# Reshaping a minibinder for a helix-turn-helix protein

The target was a helix-turn-helix domain containing protein from Planococcaceae.

Target sequence: MNYFLFEADDHDLNLIFSEEELEVFRELWSENISVRGIAEKMSRKTSEVALLVFDHAERGLIKQRDRSLHRL

Starting minibinder, 94 residues: SAEEEIEEILEKVAQLIDDPELRKEYRSMVKQFIKQLRKGKGASKEEQERQGRALVGAGLALANEESMNSGVLSPETQAKKEKYAKLVEAYLAQ

Structure prediction before any mutation:
């Protein structure tokens, strides 16, 4: 089943994520990869990933991370 | 309308984003959120408030790469998030 950040008819941005995509996102987040790096690896826009980060944070689905060990 | 007021608040957040590509994308996300609110379907009040907070937080993070990467806003930026999110929530309650 797809995860919708917002219900929308507009296709200029893709705010629909598959469960597989979300699993990849959570893995990359846990590996301390930058949002721009995550976006590149997932073939997503930086803005889409940024919204996903704060959506998940508001729902308690991800933990804050220490950027002192930042990976590319 | 409440939706117009919310859009004005979120536009203030968009104007903080210096990167014009990211700012344009954020405005598109705002339009999608407002369109969802006007339909009046699917999302509970609590979910709309959560989405609003996430959208404010994301916009402020797009203005600050360190915040985007940590998922944490500075104390000063967190205060802005609370201010804007509180206004959005107030209009959603109408």
């Amino acid at each position: 089943m797809n995860y919708f950040l917002f219900e929308a008819d507009d296709h200029d941005l893709n705010l629909i994520f598959s469960e597989e995509e979300l699993e990849v996102f959570r893995e990359l987040w846990s590996e301390n990869i930058s949002v721009r790096g995550i976006a590149e690896k997932m073939s997503r826009k930086t803005s889409e990933v940024a919204l996903l980060v704060f959506d998940h944070a508001e729902r308690g689905l991800i933990k804050q991370r220490d950027r002192s060990l930042h990976r590319l | 309308s409440a939706e117009e007021e919310i859009e004005e608040i979120l536009e203030k957040v968009a104007q903080l984003i210096d990167d014009p590509e990211l700012r344009k994308e954020y405005r598109s996300m705002v339009k999608q959120f407002i369109k969802q609110l006007r339909k009046g379907k699917g999302a509970s009040k609590e979910e709309q408030e959560r989405q609003g907070r996430a959208l404010v937080g994301a916009g402020l993070a797009l203005a600050n790469e360190e915040s985007m990467n940590s998922g944490v806003l500075s104390p000063e930026t967190q205060a802005k998030k609370e201010k804007y999110a509180k206004l959005v929530e107030a209009y959603l309650a109408q």

All structures and binding effects described here were computed, not measured.

## The target's arginines

The first step was Ser67Asp, in the binder's helix 4. Per the model, it probably boosted affinity. Serine had only grazed the target's Phe54, whereas aspartate formed a salt bridge with target Arg67. The binder's nearby Ser70 and Val72 also engaged that arginine, so the benefit may have come from settling this whole stretch against the target. This design became the parent.

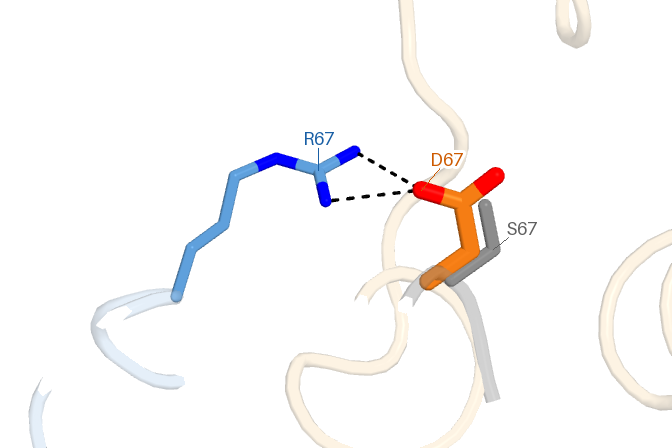
Ser67Asp beside target Arg67, with the old side chain in gray, the new one in orange and the target's residues in blue. In every panel, a dashed line is a polar contact in that particular model; some don't hold up in repeat predictions, and the text doesn't count them.

Next came Glu47Gln in helix 3, and the predicted call was no real difference. The binder's glutamate had paired with target Arg59, while the similarly sized but neutral glutamine found no lasting partner. That salt bridge was apparently dispensable, and the parent stayed as it was.

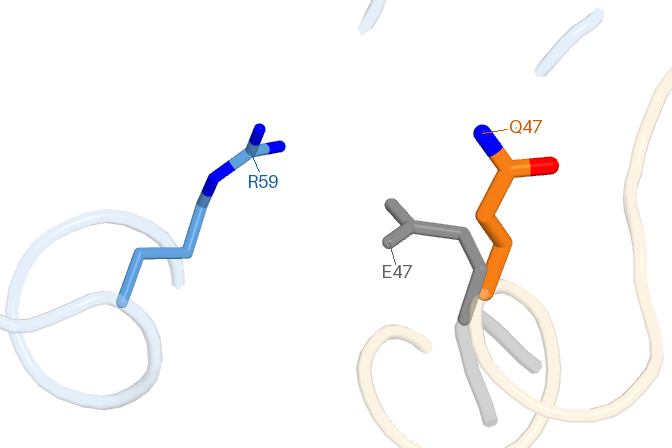
Glu47Gln with the target's Arg59.

Glu47Lys, Glu66Leu and Asp67Lys together made predicted binding far weaker. Binder Glu47 and Asp67 had formed salt bridges with target Arg59 and Arg67, and Glu66 had skimmed the latter. The variant could not be placed reliably on the target, so its contacts are unknown. Removing acids and putting lysines opposite arginines plausibly turned attraction into repulsion. All three substitutions were dropped.

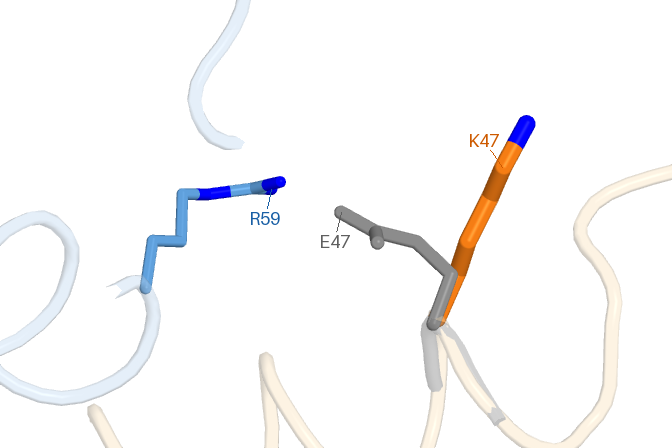
Glu47Lys, overlaid on the parent's pose, near target Arg59.

## Around the target's Phe6 and Ser47

Gly42Asn, in a binder loop, and Gln51Phe, in helix 3, probably left affinity unchanged, according to the model. Asn42 made no stable contact. Gln51 had rested against target Phe6 and hydrogen-bonded to the backbone of Leu5. Phenylalanine gave up that bond but touched the target's Leu5, Phe6 and Leu51, perhaps an even trade of polar for hydrophobic contact. Neither substitution was kept.

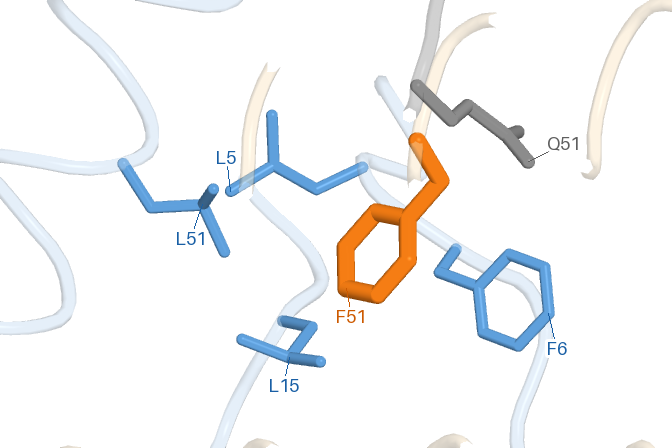
Gln51Phe among target Leu5, Phe6, Leu15 and Leu51.

For Glu25Asp and Gln36Lys, both in helix 2, the computed verdict was about the same as for the parent. The shorter Asp25 still hydrogen-bonded to target Ser47 and formed a salt bridge with target Lys45. Lys36, however, lost glutamine's hydrogen bond to the backbone of target Glu7. Gain and loss may have cancelled, and the parent was retained.

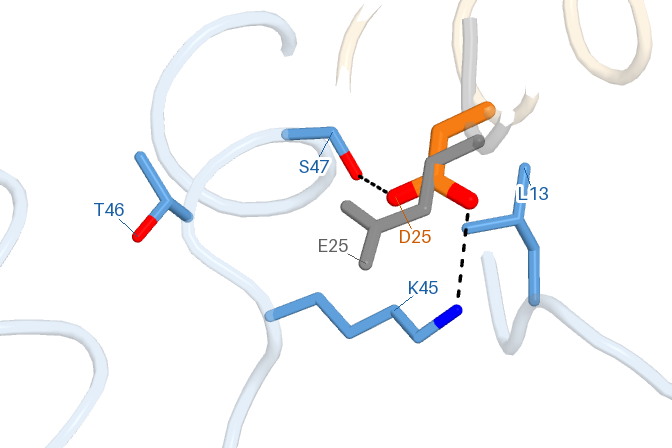
Glu25Asp with target Leu13, Lys45, Thr46 and Ser47.

## The hydrophobic center and its flanking loops

Ala58Phe in helix 3, with Gly71Phe in the loop after helix 4, made modelled binding much weaker. Ala58 had sat against target Leu51, and phenylalanine spread onto Ser47 and Ala50 too. Phe71 lay on target Phe54 and Ala57, which glycine had hardly reached. Meanwhile, the binder's Leu62 lost its hold on target Ser47 and Ala50, suggesting that added bulk displaced existing packing. The pair was discarded.

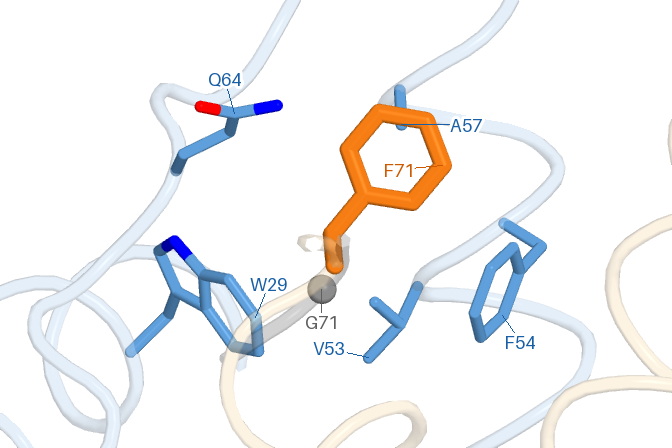
Gly71Phe near target Trp29, Val53, Phe54, Ala57 and Gln64.

The following step combined Gln51Ile in helix 3 with Met68Trp and Ser70Asp in helix 4. Per the model, it probably lowered affinity sharply. Ile51 lost the hydrogen bond to target Leu5, and Asp70 lost serine's backbone-to-backbone bond with target Arg65. Trp68 met the same target residues as methionine (Val35, Thr46 and Ala50) with a much larger side chain. Crowding, lost bonds or both could have been responsible, and the set was left behind.

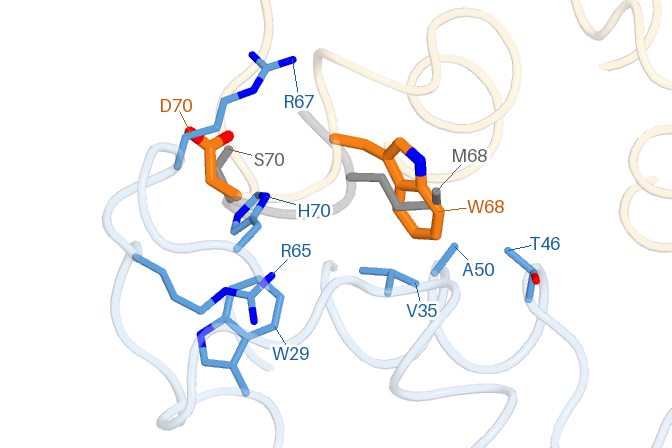
Met68Trp and Ser70Asp with target Val35, Thr46, Ala50, Arg65 and Arg67.

Met29Trp and Phe33Trp, in helix 2, drew a worse prediction than the parent. Met29 had touched target Ser47 and Leu51. Tryptophan kept Leu51, hydrogen-bonded to Ser47 and reached the target's Asn14, Leu15 and Glu48, while Trp33 stayed on target Phe6. The contacts alone do not explain the decline, though the large rings may have fitted awkwardly. Neither was carried forward.

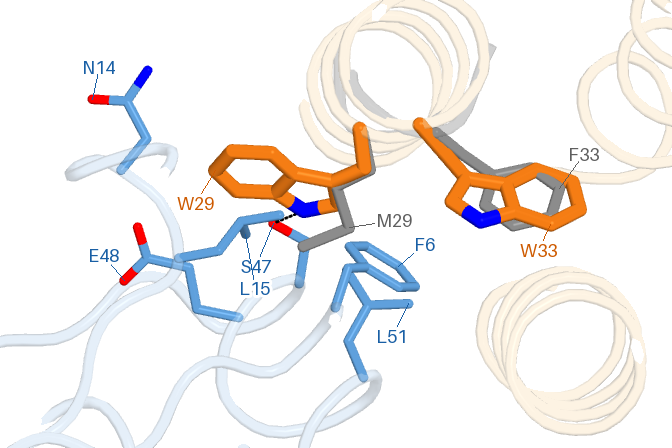
Met29Trp and Phe33Trp with target Phe6, Asn14, Leu15, Ser47, Glu48 and Leu51.

Val72Glu, in the loop after helix 4, made predicted binding no different. Both residues leaned on target Gln64 and hydrogen-bonded through their own backbone to target Arg67. Such a bond needs no particular side chain, which may explain the tolerance. The parent kept its valine.

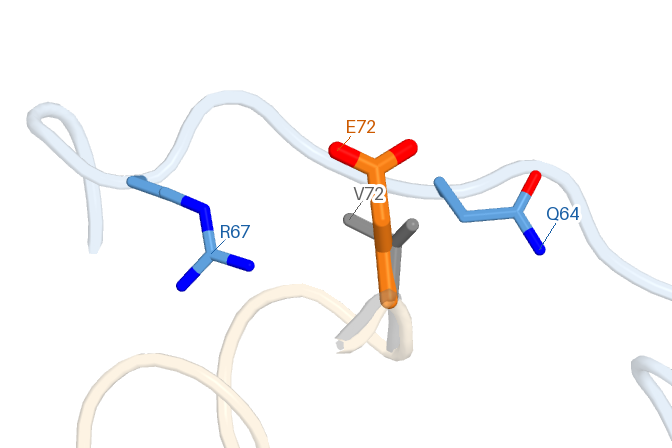
Val72Glu beside target Gln64 and Arg67.

Lys41Tyr in a loop, plus Gln51Trp and Ala61Val in helix 3, probably reduced affinity, by the model's estimate. Tyr41 settled against target Glu7, Trp51 lost the bond to target Leu5, and Val61 touched target Ala50 where alanine had touched Phe54. Helix 3 also shed contacts with the target's Glu58 and Arg59, as though larger side chains had nudged it aside. The parent remained in place.

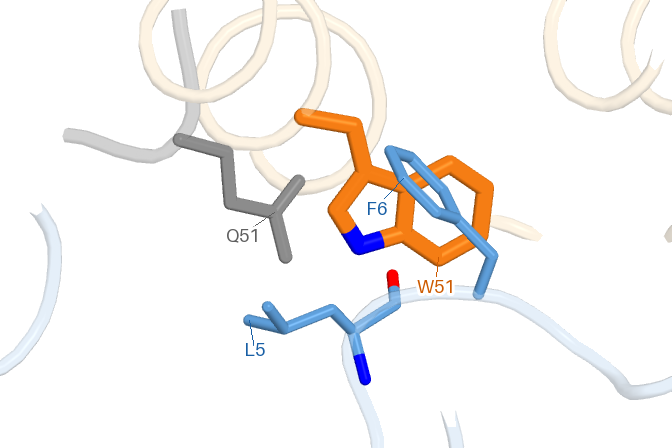
Gln51Trp with target Leu5 and Phe6.

For Gln51Met, Asp67Glu and the helix 5 substitution Lys81Glu, the predicted call was a tie. Met51 exchanged glutamine's hydrogen bond for hydrophobic contact with target Phe4, Leu5 and Leu51. Glu67 lost the salt bridge to target Arg67, and Glu81 lost the one to target Glu58. Either methionine compensated or those bridges mattered little in themselves. None of these substitutions was adopted.

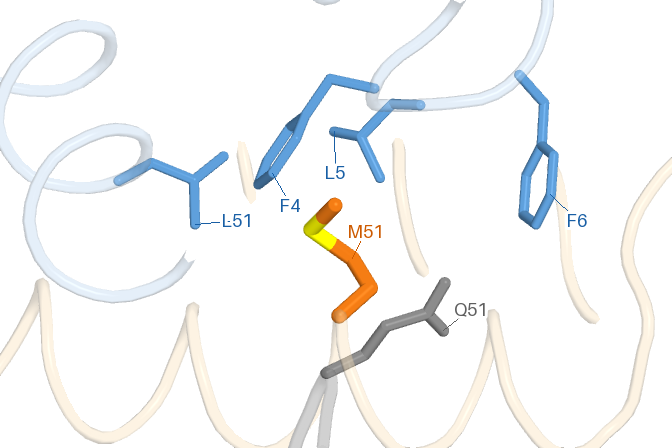
Gln51Met among target Phe4, Leu5, Phe6 and Leu51.

Met29Leu in helix 2 and Met68Leu in helix 4 made computed binding stronger. Leu29 retained target Ser47 and Leu51, and Leu68 retained target Val35 and Ala50 while letting go of Thr46. The binder's Ala54 and Ala58 also gained contact with target Phe54 and Ala50, respectively. Leucine is shorter and less flexible than methionine, and may have let the helices sit more snugly. Both substitutions entered the parent, though their separate contributions are unknown.

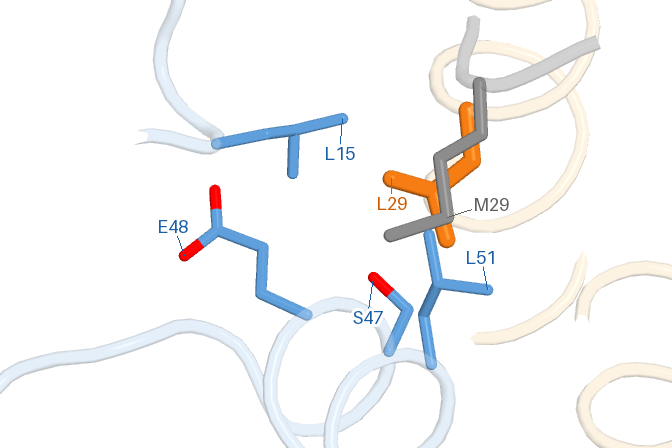
Met29Leu with target Leu15, Ser47, Glu48 and Leu51.

Per the model, Gly57Met in helix 3 probably did not alter affinity. Methionine lay against target Phe54, which glycine had only brushed. But the binder's Ala54 lost contact with that same ring, and its Lys81 lost the salt bridge to target Glu58. The new side chain seemed to redistribute contact without a net gain, so glycine stayed.

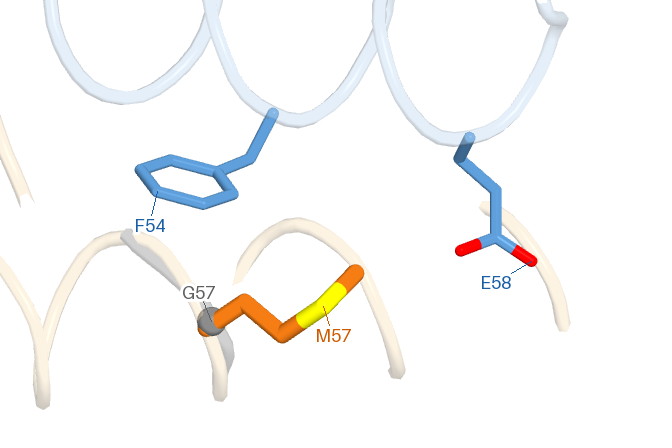
Gly57Met beside target Phe54 and Glu58.

## The binder's helix 2 and the surface around target Phe54

Leu22Met and Gln32Ala in helix 2, joined by Ala61Gly in helix 3, earned a better prediction than the parent. Met22 stayed on target Thr46, and Gly61 kept only a faint contact with target Phe54. Ala32 met target Asp9, replacing glutamine's glancing contacts. Nearby, binder Ser28 gained a hydrogen bond to target Asp10, and both Ser28 and Leu29 reached target Leu13. Smaller side chains may have let that target loop draw closer, although no substitution was tested alone. The trio was carried forward.

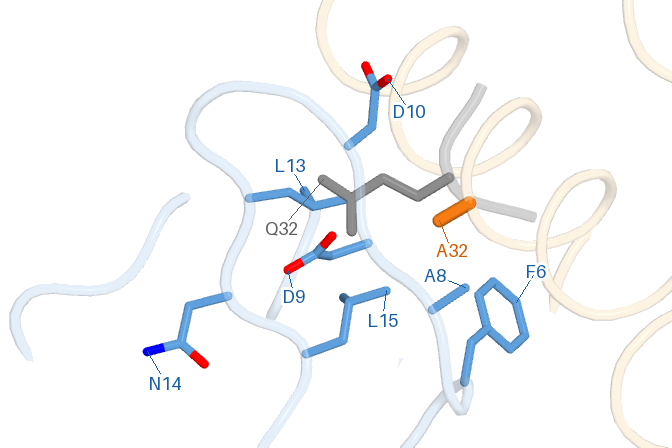
Gln32Ala with target Phe6, Ala8, Asp9, Asp10, Leu13, Asn14 and Leu15.

Gly57Ala in helix 3, with Lys81Tyr and Tyr91Leu in helix 5, made expected binding weaker. Ala57 touched target Phe54, Tyr81 gave up the salt bridge to target Glu58, and position 91 had no regular partner before or after. Since that bridge had been lost earlier without a net penalty, a likelier clue was that binder Ser28 and Lys31 parted from target Asp10. The parent was unchanged.

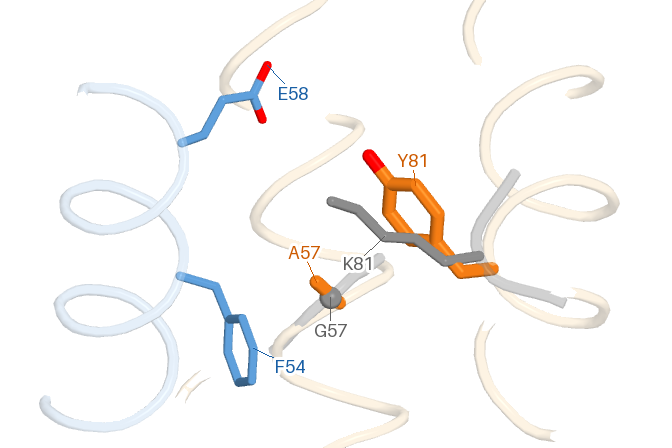
Gly57Ala and Lys81Tyr with target Phe54 and Glu58.

Met22Asn and Glu25Tyr, in helix 2, probably left affinity where it was, according to the model. Asn22 remained on target Thr46 and added a backbone hydrogen bond to Ser47. Tyr25 lost glutamate's bonds to that serine but lay against the target's Asp12, Leu13 and Lys45. Contacts with target Asp10 also fell away, possibly offsetting the gains, and the pair was not kept.

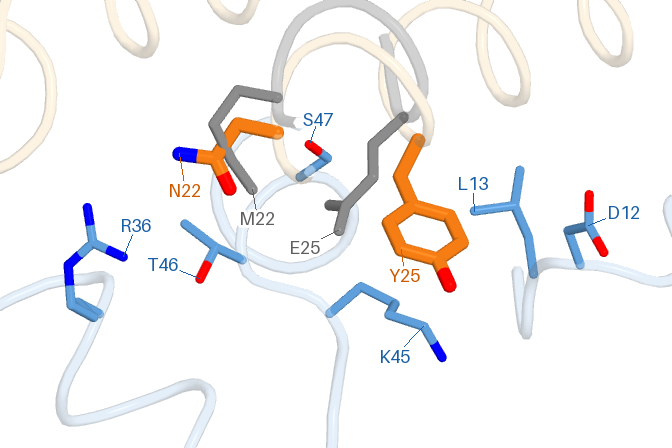
Glu25Tyr and Met22Asn with target Asp12, Leu13, Arg36, Lys45, Thr46 and Ser47.

## The whole interface

The best design carried Ser67Asp, Met29Leu, Met68Leu, Leu22Met, Gln32Ala and Ala61Gly. It was predicted to bind far better than the starting design, and its interface was modelled with confidence.

Final sequence: SAEEEIEEILEKVAQLIDDPEMRKEYRSLVKAFIKQLRKGKGASKEEQERQGRALVGAGLGLANEEDLNSGVLSPETQAKKEKYAKLVEAYLAQ

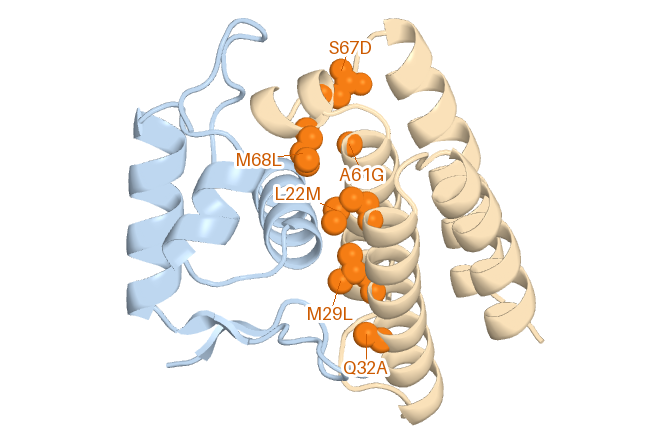
The final complex, with the target in pale blue, the binder in pale orange and side chains that differ from the start as orange spheres.

## What this target wants from a binder

The predictions favored compact hydrophobic side chains against the target's Val35, Ala50, Leu51 and Phe54. In the best binder, that meant leucine at 29, 62 and 68, with alanine at 54 and 58 and glycine at 61 apparently leaving room for a close approach. Binder Phe33 and Leu55 covered target Phe6 alongside Gln51, a position where phenylalanine and methionine were tolerated in the combinations tried.

Around that center, the predictions favored complementary polar groups. Acids at binder positions 66 and 67 faced target Arg67, and the backbones of Asn69, Ser70 and Val72 bonded to the same target loop. On helix 2, Glu25 hydrogen-bonded to target Ser47, while a small Ala32, flanked by Ser28, Lys31 and Lys35, met the target's acidic Asp9 and Asp10. Individual salt bridges, such as that of binder Glu47, could be expendable.

The predictions argued against lysines opposite the target's arginines, and against extra bulk in the center, such as tryptophan at binder position 29 or 68, phenylalanine at 58 or valine at 61. Each came with other substitutions, so these warnings rest on a shared pattern: the modelled target seemed to reward a close fit more than a large side chain with a longer reach.